# Minibinder interface design against a Sphingomonas DUF3168 protein

The target is a DUF3168 domain-containing protein from Sphingomonas.

Target sequence: MSMTADLRDRLKAAKVAGGRVFRDEATQGAALPYVILLTASDPRPSTYDGRQALRETRVQFDVYAASRGDADAVADALIAEAEPAGAVGQTRFSRSFVNSSRNRSDKPASGGTTFITSLDLMVWHQPAV

Starting binder: MDERMRRAERRIRGAKTFRRFLRNLRAMARDYPRYSPEQRERAFEFLDEDLLEADEERKRRNR

Backbone model:
Amino acid sequence: MSMTADLRDRLKAAKVAGGRVFRDEATQGAALPYVILLTASDPRPSTYDGRQALRETRVQFDVYAASRGDADAVADALIAEAEPAGAVGQTRFSRSFVNSSRNRSDKPASGGTTFITSLDLMVWHQPAV
Amino acid sequence: MDERMRRAERRIRGAKTFRRFLRNLRAMARDYPRYSPEQRERAFEFLDEDLLEADEERKRRNR
Repeated sequence: MSMTADLRDRLKAAKVAGGRVFRDEATQGAALPYVILLTASDPRPSTYDGRQALRETRVQFDVYAASRGDADAVADALIAEAEPAGAVGQTRFSRSFVNSSRNRSDKPASGGTTFITSLDLMVWHQPAV
Repeated sequence: MDERMRRAERRIRGAKTFRRFLRNLRAMARDYPRYSPEQRERAFEFLDEDLLEADEERKRRNR
């Protein structure tokens, strides 16, 4: 089980974006707001000692919402839930921090504007005992 | 073994910039598998407390 699956579960349990938190892609027809969680590859160490390692992993979140205010509120809730230490599933999260944040919007030919906040968090973690 | 962790803590707390703070934190993390279980718990608590403080200071300077 990956750290990012446990992180998604942590955010879902906290009802971030109403619990609409997905890894890699949203389900078809997902309602706004929702969050897409993306992770860089996290290669396994070649030795058994690596399983006791304290790791730092960059995790990207894209928040999609119907208004700038909604995107901001979801991002704030996400950060508040993800930064503190906590054990979830097979992962013990330590303190994490926001590395960067960027706002953008998307206006399709039909339909309303979608407001997007992209967050990079540096997530500190180790396997749960 | 306590001396190695104490040196790491001193370097982390002595860092003058957030970049140096993170560099020193990452160096401690490389030694983490060699710590005793008790030392790992101390390092975990230190990471939680000191990273919070350092990040808050970074945010204050960026206003």

All structures here are modelled, and every statement about binding is a prediction drawn from those models, not a measurement.

## Helix 3 and the target's strands

The first candidate is Arg40Gly + Phe44Arg. In the starting binder, Arg40 hydrogen-bonds to target Gln52, while Phe44 lies against target Arg92, Phe93 and Ser94. Predicted binding is much weaker, with no reliable bound arrangement. Glycine may loosen the helix, and the new arginine trades an aromatic ring for positive charge near target Arg92. Either could be responsible.

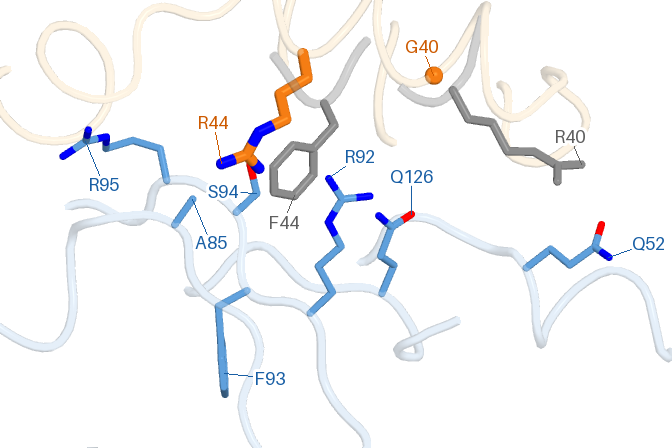
Phe44Arg and Arg40Gly overlaid on the earlier pose near target Gln52, Arg92, Phe93 and Ser94, with old side chains gray, new ones orange and target residues blue. Throughout, dashed lines are the polar contacts of just the one model drawn; the description keeps to bonds found in a majority of the models.

Arg40Gln + Asp55Asn again replaces the partner of target Gln52, along with an aspartate close to the like-charged target Glu83. The pair is predicted to improve binding and becomes the template, the design that subsequent replacements build on. Gln40 only grazes target Gln52, and Asn55 brushes target Glu83 and Phe97. Relief of charge repulsion is a plausible reason, though neither replacement is tested alone.

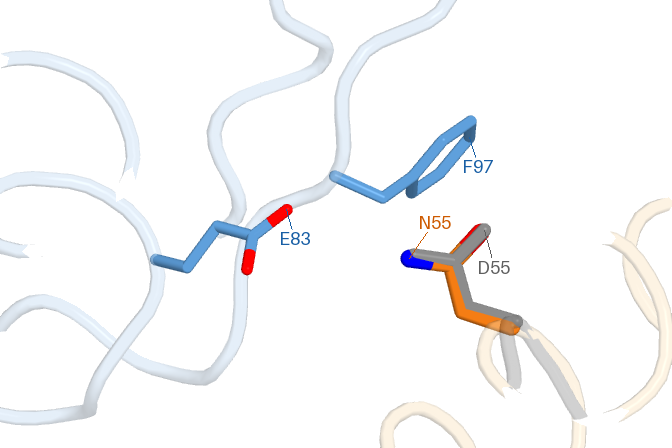
Asp55Asn beside target Glu83 and Phe97.

Next comes Leu22Phe + Phe44Tyr + Lys59Arg. Binder Leu22 rests on target Phe97, Phe44 now reaches target Leu54 and Gln126 as well as its earlier partners, and Lys59 is only just in contact with target Glu83. Predicted affinity is far lower, and the binder finds no dependable placement. Extra bulk at 22 or 44 might disrupt packing, but the three effects cannot be separated.

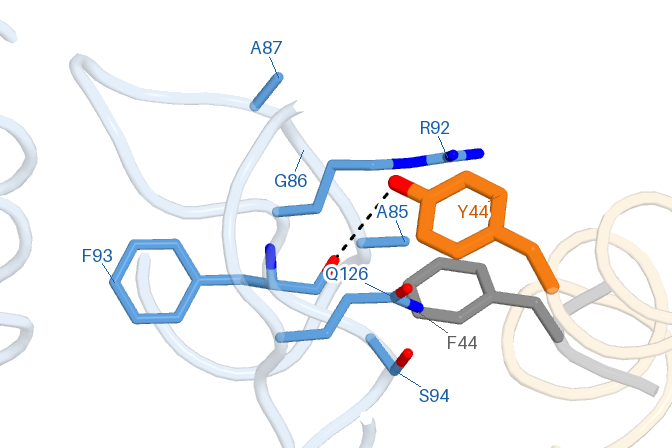
Phe44Tyr among target Arg92, Phe93, Ser94 and Gln126.

Glu45Gln + Leu47Val + Leu51Ile changes a stretch of helix 3. Glu45 has no lasting target contact, Leu47 sits against target Leu54, Ser94 and Trp124, and Leu51 against target Arg95 and Phe97. Predicted binding is stronger, so all three are carried into the template. Ile51 packs against target Arg95 and Trp124, Val47 makes only light contacts, and Gln45 skims target Arg92. Binder Ala29 loses touch with target Leu54. The branched side chains may seat the helix better, although the contacts offer no clear explanation.

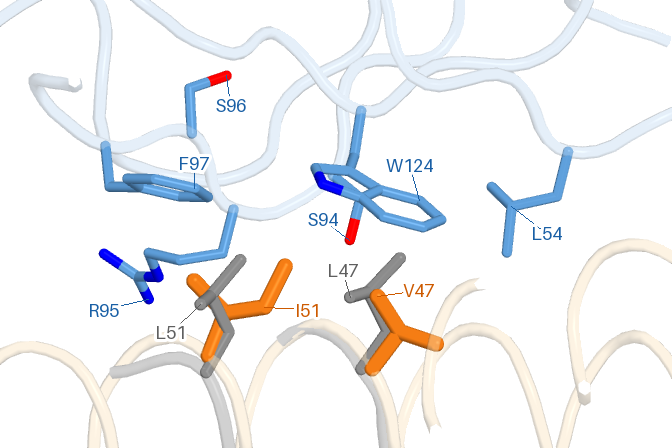
Leu47Val and Leu51Ile facing target Leu54, Ser94, Arg95, Phe97 and Trp124.

## Around target Phe97 and Arg95

In Phe18Ile + Arg19Tyr, the binder's phenylalanine had been packing against target Phe97, whereas its arginine had no consistent partner on the target. This combination is predicted to weaken binding sharply, leaving the complex poorly defined. Lost ring-to-ring packing is one explanation. Arg19 could also matter indirectly, through the binder's fold or charge.

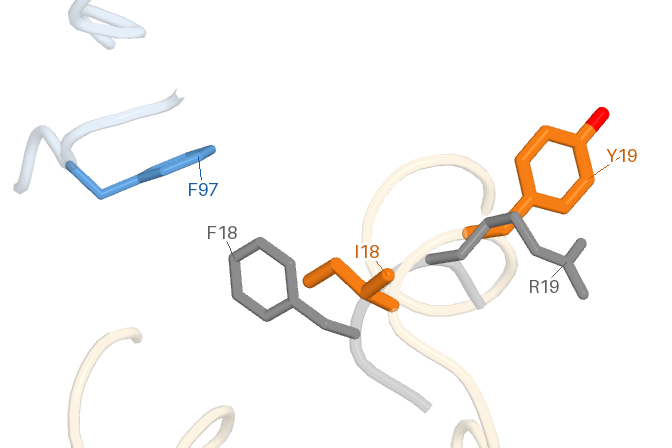
Phe18Ile and Arg19Tyr superimposed on the earlier pose, with target Phe97.

Arg30Lys + Leu52Lys pairs a binder position that makes no regular target contact with a leucine lying along target Arg95. Predicted affinity is essentially unchanged, and the template stays. Lys30 remains out of contact, while Lys52 still packs against Arg95 despite their like charges. Elsewhere, binder Tyr32 picks up target Gln52, and Lys59 forms a salt bridge with target Glu83. Lysine's hydrocarbon stem probably stands in for leucine, and the added contacts may offset any repulsion.

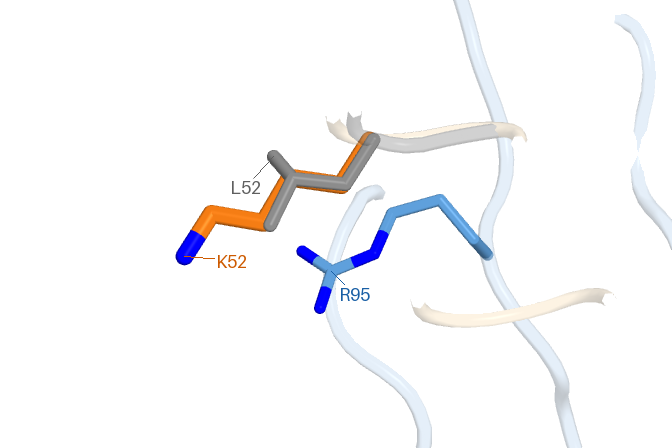
Leu52Lys alongside target Arg95.

The following candidate, Leu22Asp + Leu52Lys, replaces the leucines contacting target Phe97 and Arg95, respectively. Here predicted binding is far weaker, and no convincing complex emerges. Since Lys52 was tolerated in the previous candidate, suspicion falls on Asp22. Burying a carboxylate against a phenyl ring would cost hydration without supplying a polar partner.

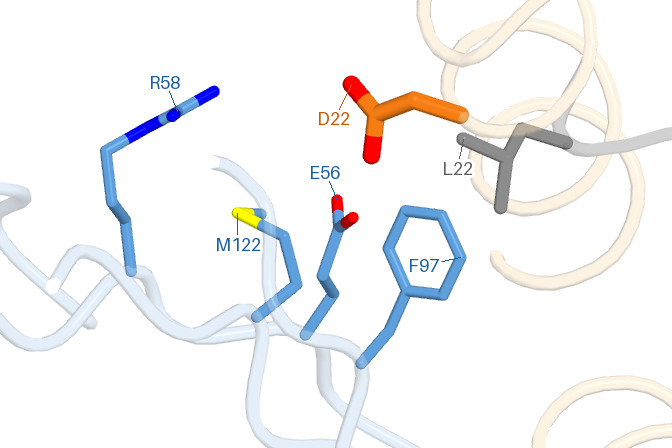
Leu22Asp near target Glu56, Arg58, Phe97 and Met122.

Arg19Tyr + Asp48Val revisits the arginine without steady target contact and replaces an aspartate that packs against target Arg95 and forms a salt bridge with it. The result is a much lower predicted affinity, with the binder's position uncertain. Losing the salt bridge could hurt, but Arg19Tyr has now appeared in two heavily weakened candidates, so the cause remains open.

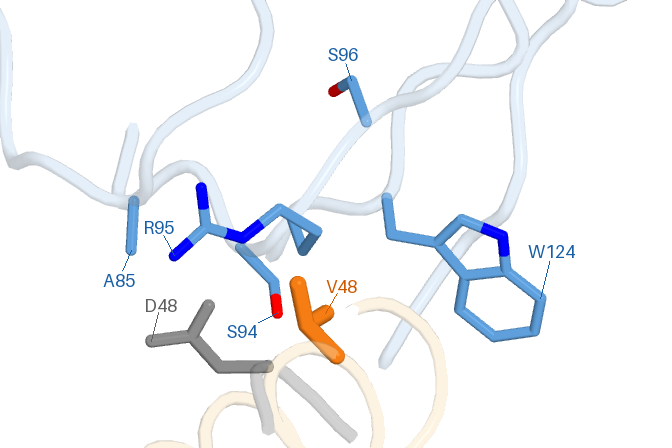
Asp48Val mapped onto the earlier pose beside target Ala85, Ser94, Arg95 and Trp124.

## From helix 2 to the patch at target Arg92

Phe18Tyr + Tyr32Ala alters two binder aromatics. Phe18 meets target Phe97, and Tyr32 covers target Ala53 and Leu54 while hydrogen-bonding to target Gln126. Together the replacements are predicted to impair binding severely, and the model cannot place the binder with confidence. Alanine can supply neither tyrosine's surface nor its side-chain hydrogen bond, though the added hydroxyl at 18 may contribute too.

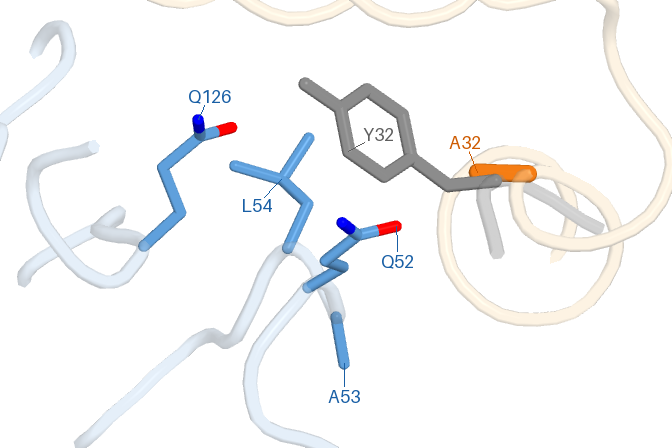
Tyr32Ala overlaid on the earlier pose by target Gln52, Ala53, Leu54 and Gln126.

With Glu41Asp + Leu52Gln, the binder residues replaced are the salt-bridge partner of target Arg92 and the leucine against target Arg95. Predicted binding is much weaker. Asp41 hardly reaches Arg92, while the binder's new Gln52 keeps the packing against Arg95 and adds a hydrogen bond. Binder Ile51 also gains contact with target Phe97, and Lys59 pairs with target Glu83. These gains do not compensate, which suggests that glutamate's extra length matters at 41, although Leu52Gln cannot be cleared.

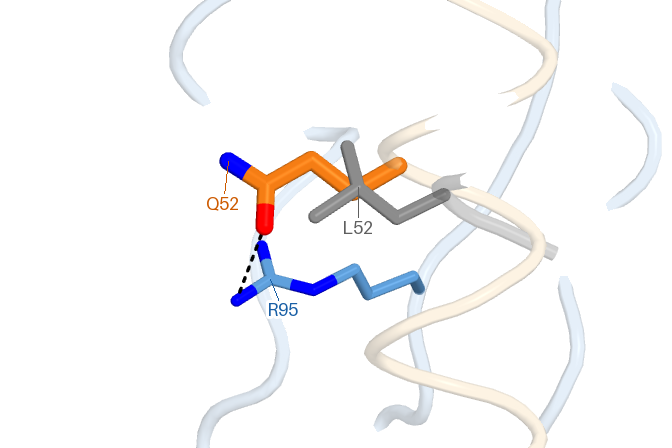
Leu52Gln next to target Arg95.

Phe44Trp + Leu52Ala enlarges the binder ring that sits on target Leu54, Arg92, Ser94 and Gln126, and trims the leucine beside target Arg95. Predicted affinity is again far lower, with no trustworthy docking arrangement. The indole may be too large for this site, and alanine gives up most of the surface available to Arg95.

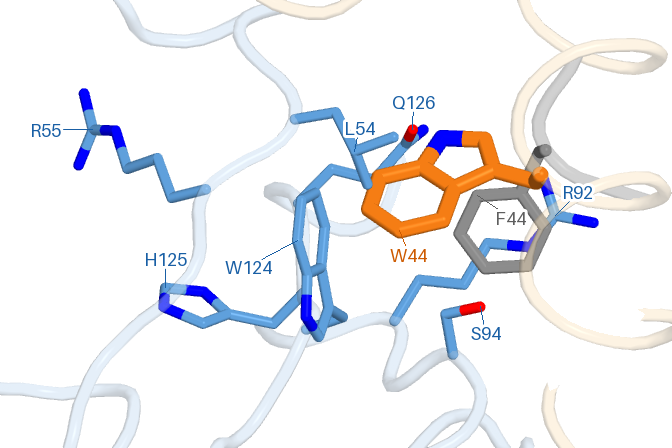
Phe44Trp superimposed on the earlier pose among target Leu54, Arg92, Ser94, Trp124 and Gln126.

Two histidines enter helix 2 in Phe18His + Arg26His. Binder Phe18 contacts target Phe97, and Arg26 both lies against target Trp124 and forms a salt bridge with target Glu56. The candidate is predicted to weaken binding greatly, and its bound position is unresolved. Histidine is more polar than phenylalanine and, being shorter and mostly neutral, a poor substitute for arginine. Both changes could plausibly be costly.

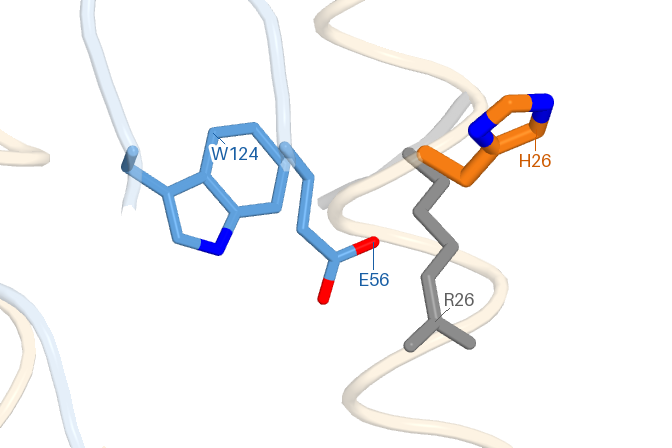
Arg26His mapped onto the earlier pose near target Glu56 and Trp124.

## The face of helix 3 between target Leu54 and Arg95

Phe44Tyr + Ile51Phe adds a hydroxyl to the binder ring over target Leu54, Arg92, Ser94 and Gln126, and replaces the isoleucine against target Arg95 and Trp124. Predicted binding is far weaker than the template's. Tyr44 hydrogen-bonds to Arg92 and still meets Gln126, but no longer packs against Leu54 or Ser94. Phe51 keeps Arg95 and exchanges Trp124 for target Phe97. The new hydrogen bond seems insufficient to pay for the lost packing, whichever replacement drives the shift.

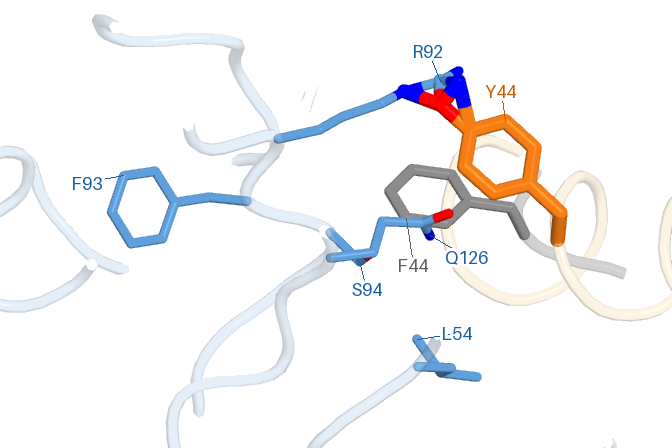
Phe44Tyr with target Leu54, Arg92, Ser94 and Gln126.

Phe44Ala + Gln45Ser removes that same ring and shortens its neighbor, which touches target Arg92 only lightly. This is predicted to impair binding heavily. Ala44 retains faint contact with target Arg92, Ser94 and Gln126 and loses Leu54. Ser45 behaves much as Gln45 did, and binder Asp48 gains packing against target Ser94. The space vacated by the ring is the likeliest cause.

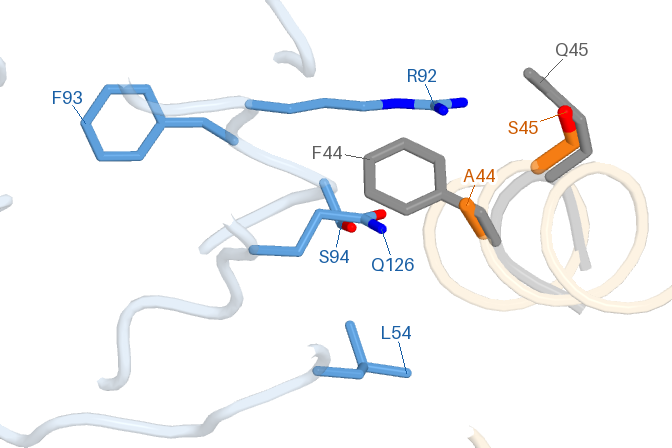
Phe44Ala and Gln45Ser opposite target Leu54, Arg92, Ser94 and Gln126.

Arg30Lys + Asp48Val + Leu52Lys combines the non-contacting binder position 30 with two residues on target Arg95: the salt-bridging aspartate and the packing leucine. Predicted affinity is about level with the template, which is kept. Val48 packs against target Ala85 and Ser94, with a backbone hydrogen bond to Arg95. Lys30 and Lys52 behave as before. Binder Tyr32 gains target Gln52, while Asn55 hydrogen-bonds to target Glu83 and Lys59 forms a salt bridge with it.

Arg30Lys + Leu52Lys was already neutral, so the Asp48 salt bridge appears replaceable in this background, perhaps because valine's packing compensates. That makes Arg19Tyr the stronger suspect in Arg19Tyr + Asp48Val.

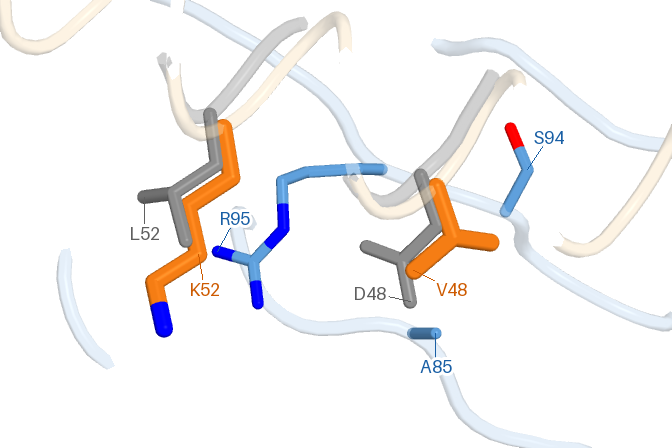
Asp48Val and Leu52Lys beside target Ala85, Ser94 and Arg95.

Leu25Pro + Phe44Tyr replaces a binder leucine resting on target Trp124 and the ring spanning target Leu54, Arg92, Ser94 and Gln126. Predicted binding is much weaker, and no well-supported complex forms. Proline probably distorts helix 2, since it cannot donate a backbone hydrogen bond. Tyr44 has also accompanied a large loss every time it has appeared.

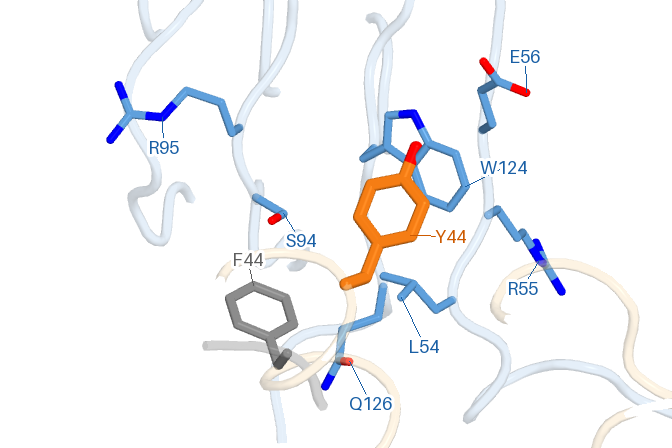
Phe44Tyr overlaid on the earlier pose near target Leu54, Ser94, Trp124 and Gln126.

## The whole interface

The best design carries Arg40Gln + Glu45Gln + Leu47Val + Leu51Ile + Asp55Asn. Its predicted binding is stronger than the starting binder's, and its interface is modelled with confidence.

Final binder: MDERMRRAERRIRGAKTFRRFLRNLRAMARDYPRYSPEQQERAFQFVDEDILEANEERKRRNR

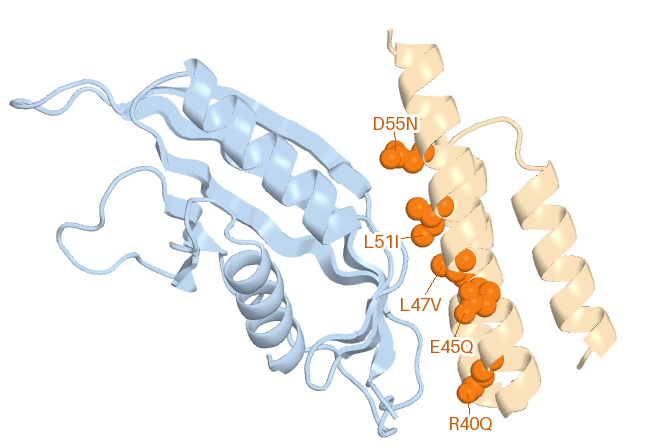
The final complex, with the target pale blue, the binder pale orange and side chains that differ from the start as orange spheres.

The predictions favor hydrophobic coverage of the target's strands: binder Phe18 and Leu22 on target Phe97, and Leu25, Ala29 and Ile51 on target Trp124. Phenylalanine is preferred at binder position 44, where every candidate with arginine, tyrosine, tryptophan or alanine has much lower predicted affinity, though always alongside other replacements. Binder Tyr32 adds both packing on target Ala53 and Leu54 and a hydrogen bond to target Gln126.

Around this core, the models favor long charged side chains, with binder Arg26 reaching target Glu56 and Glu41 reaching target Arg92. Binder Arg58 hydrogen-bonds to the backbone of target Val98. Neutral Asn55 near target Glu83 and the compact Val47 both belong to favored combinations. There is more freedom around target Arg95, where binder position 52 accepts leucine or lysine, and 48 accepts valine in the Lys30 and Lys52 background.

The predictions argue against polar or charged groups facing target Phe97 from binder positions 18 and 22, resizing the ring at 44, shortening the side chains at 26, 32 or 41, tyrosine at 19, and glycine or proline within the contacting helices.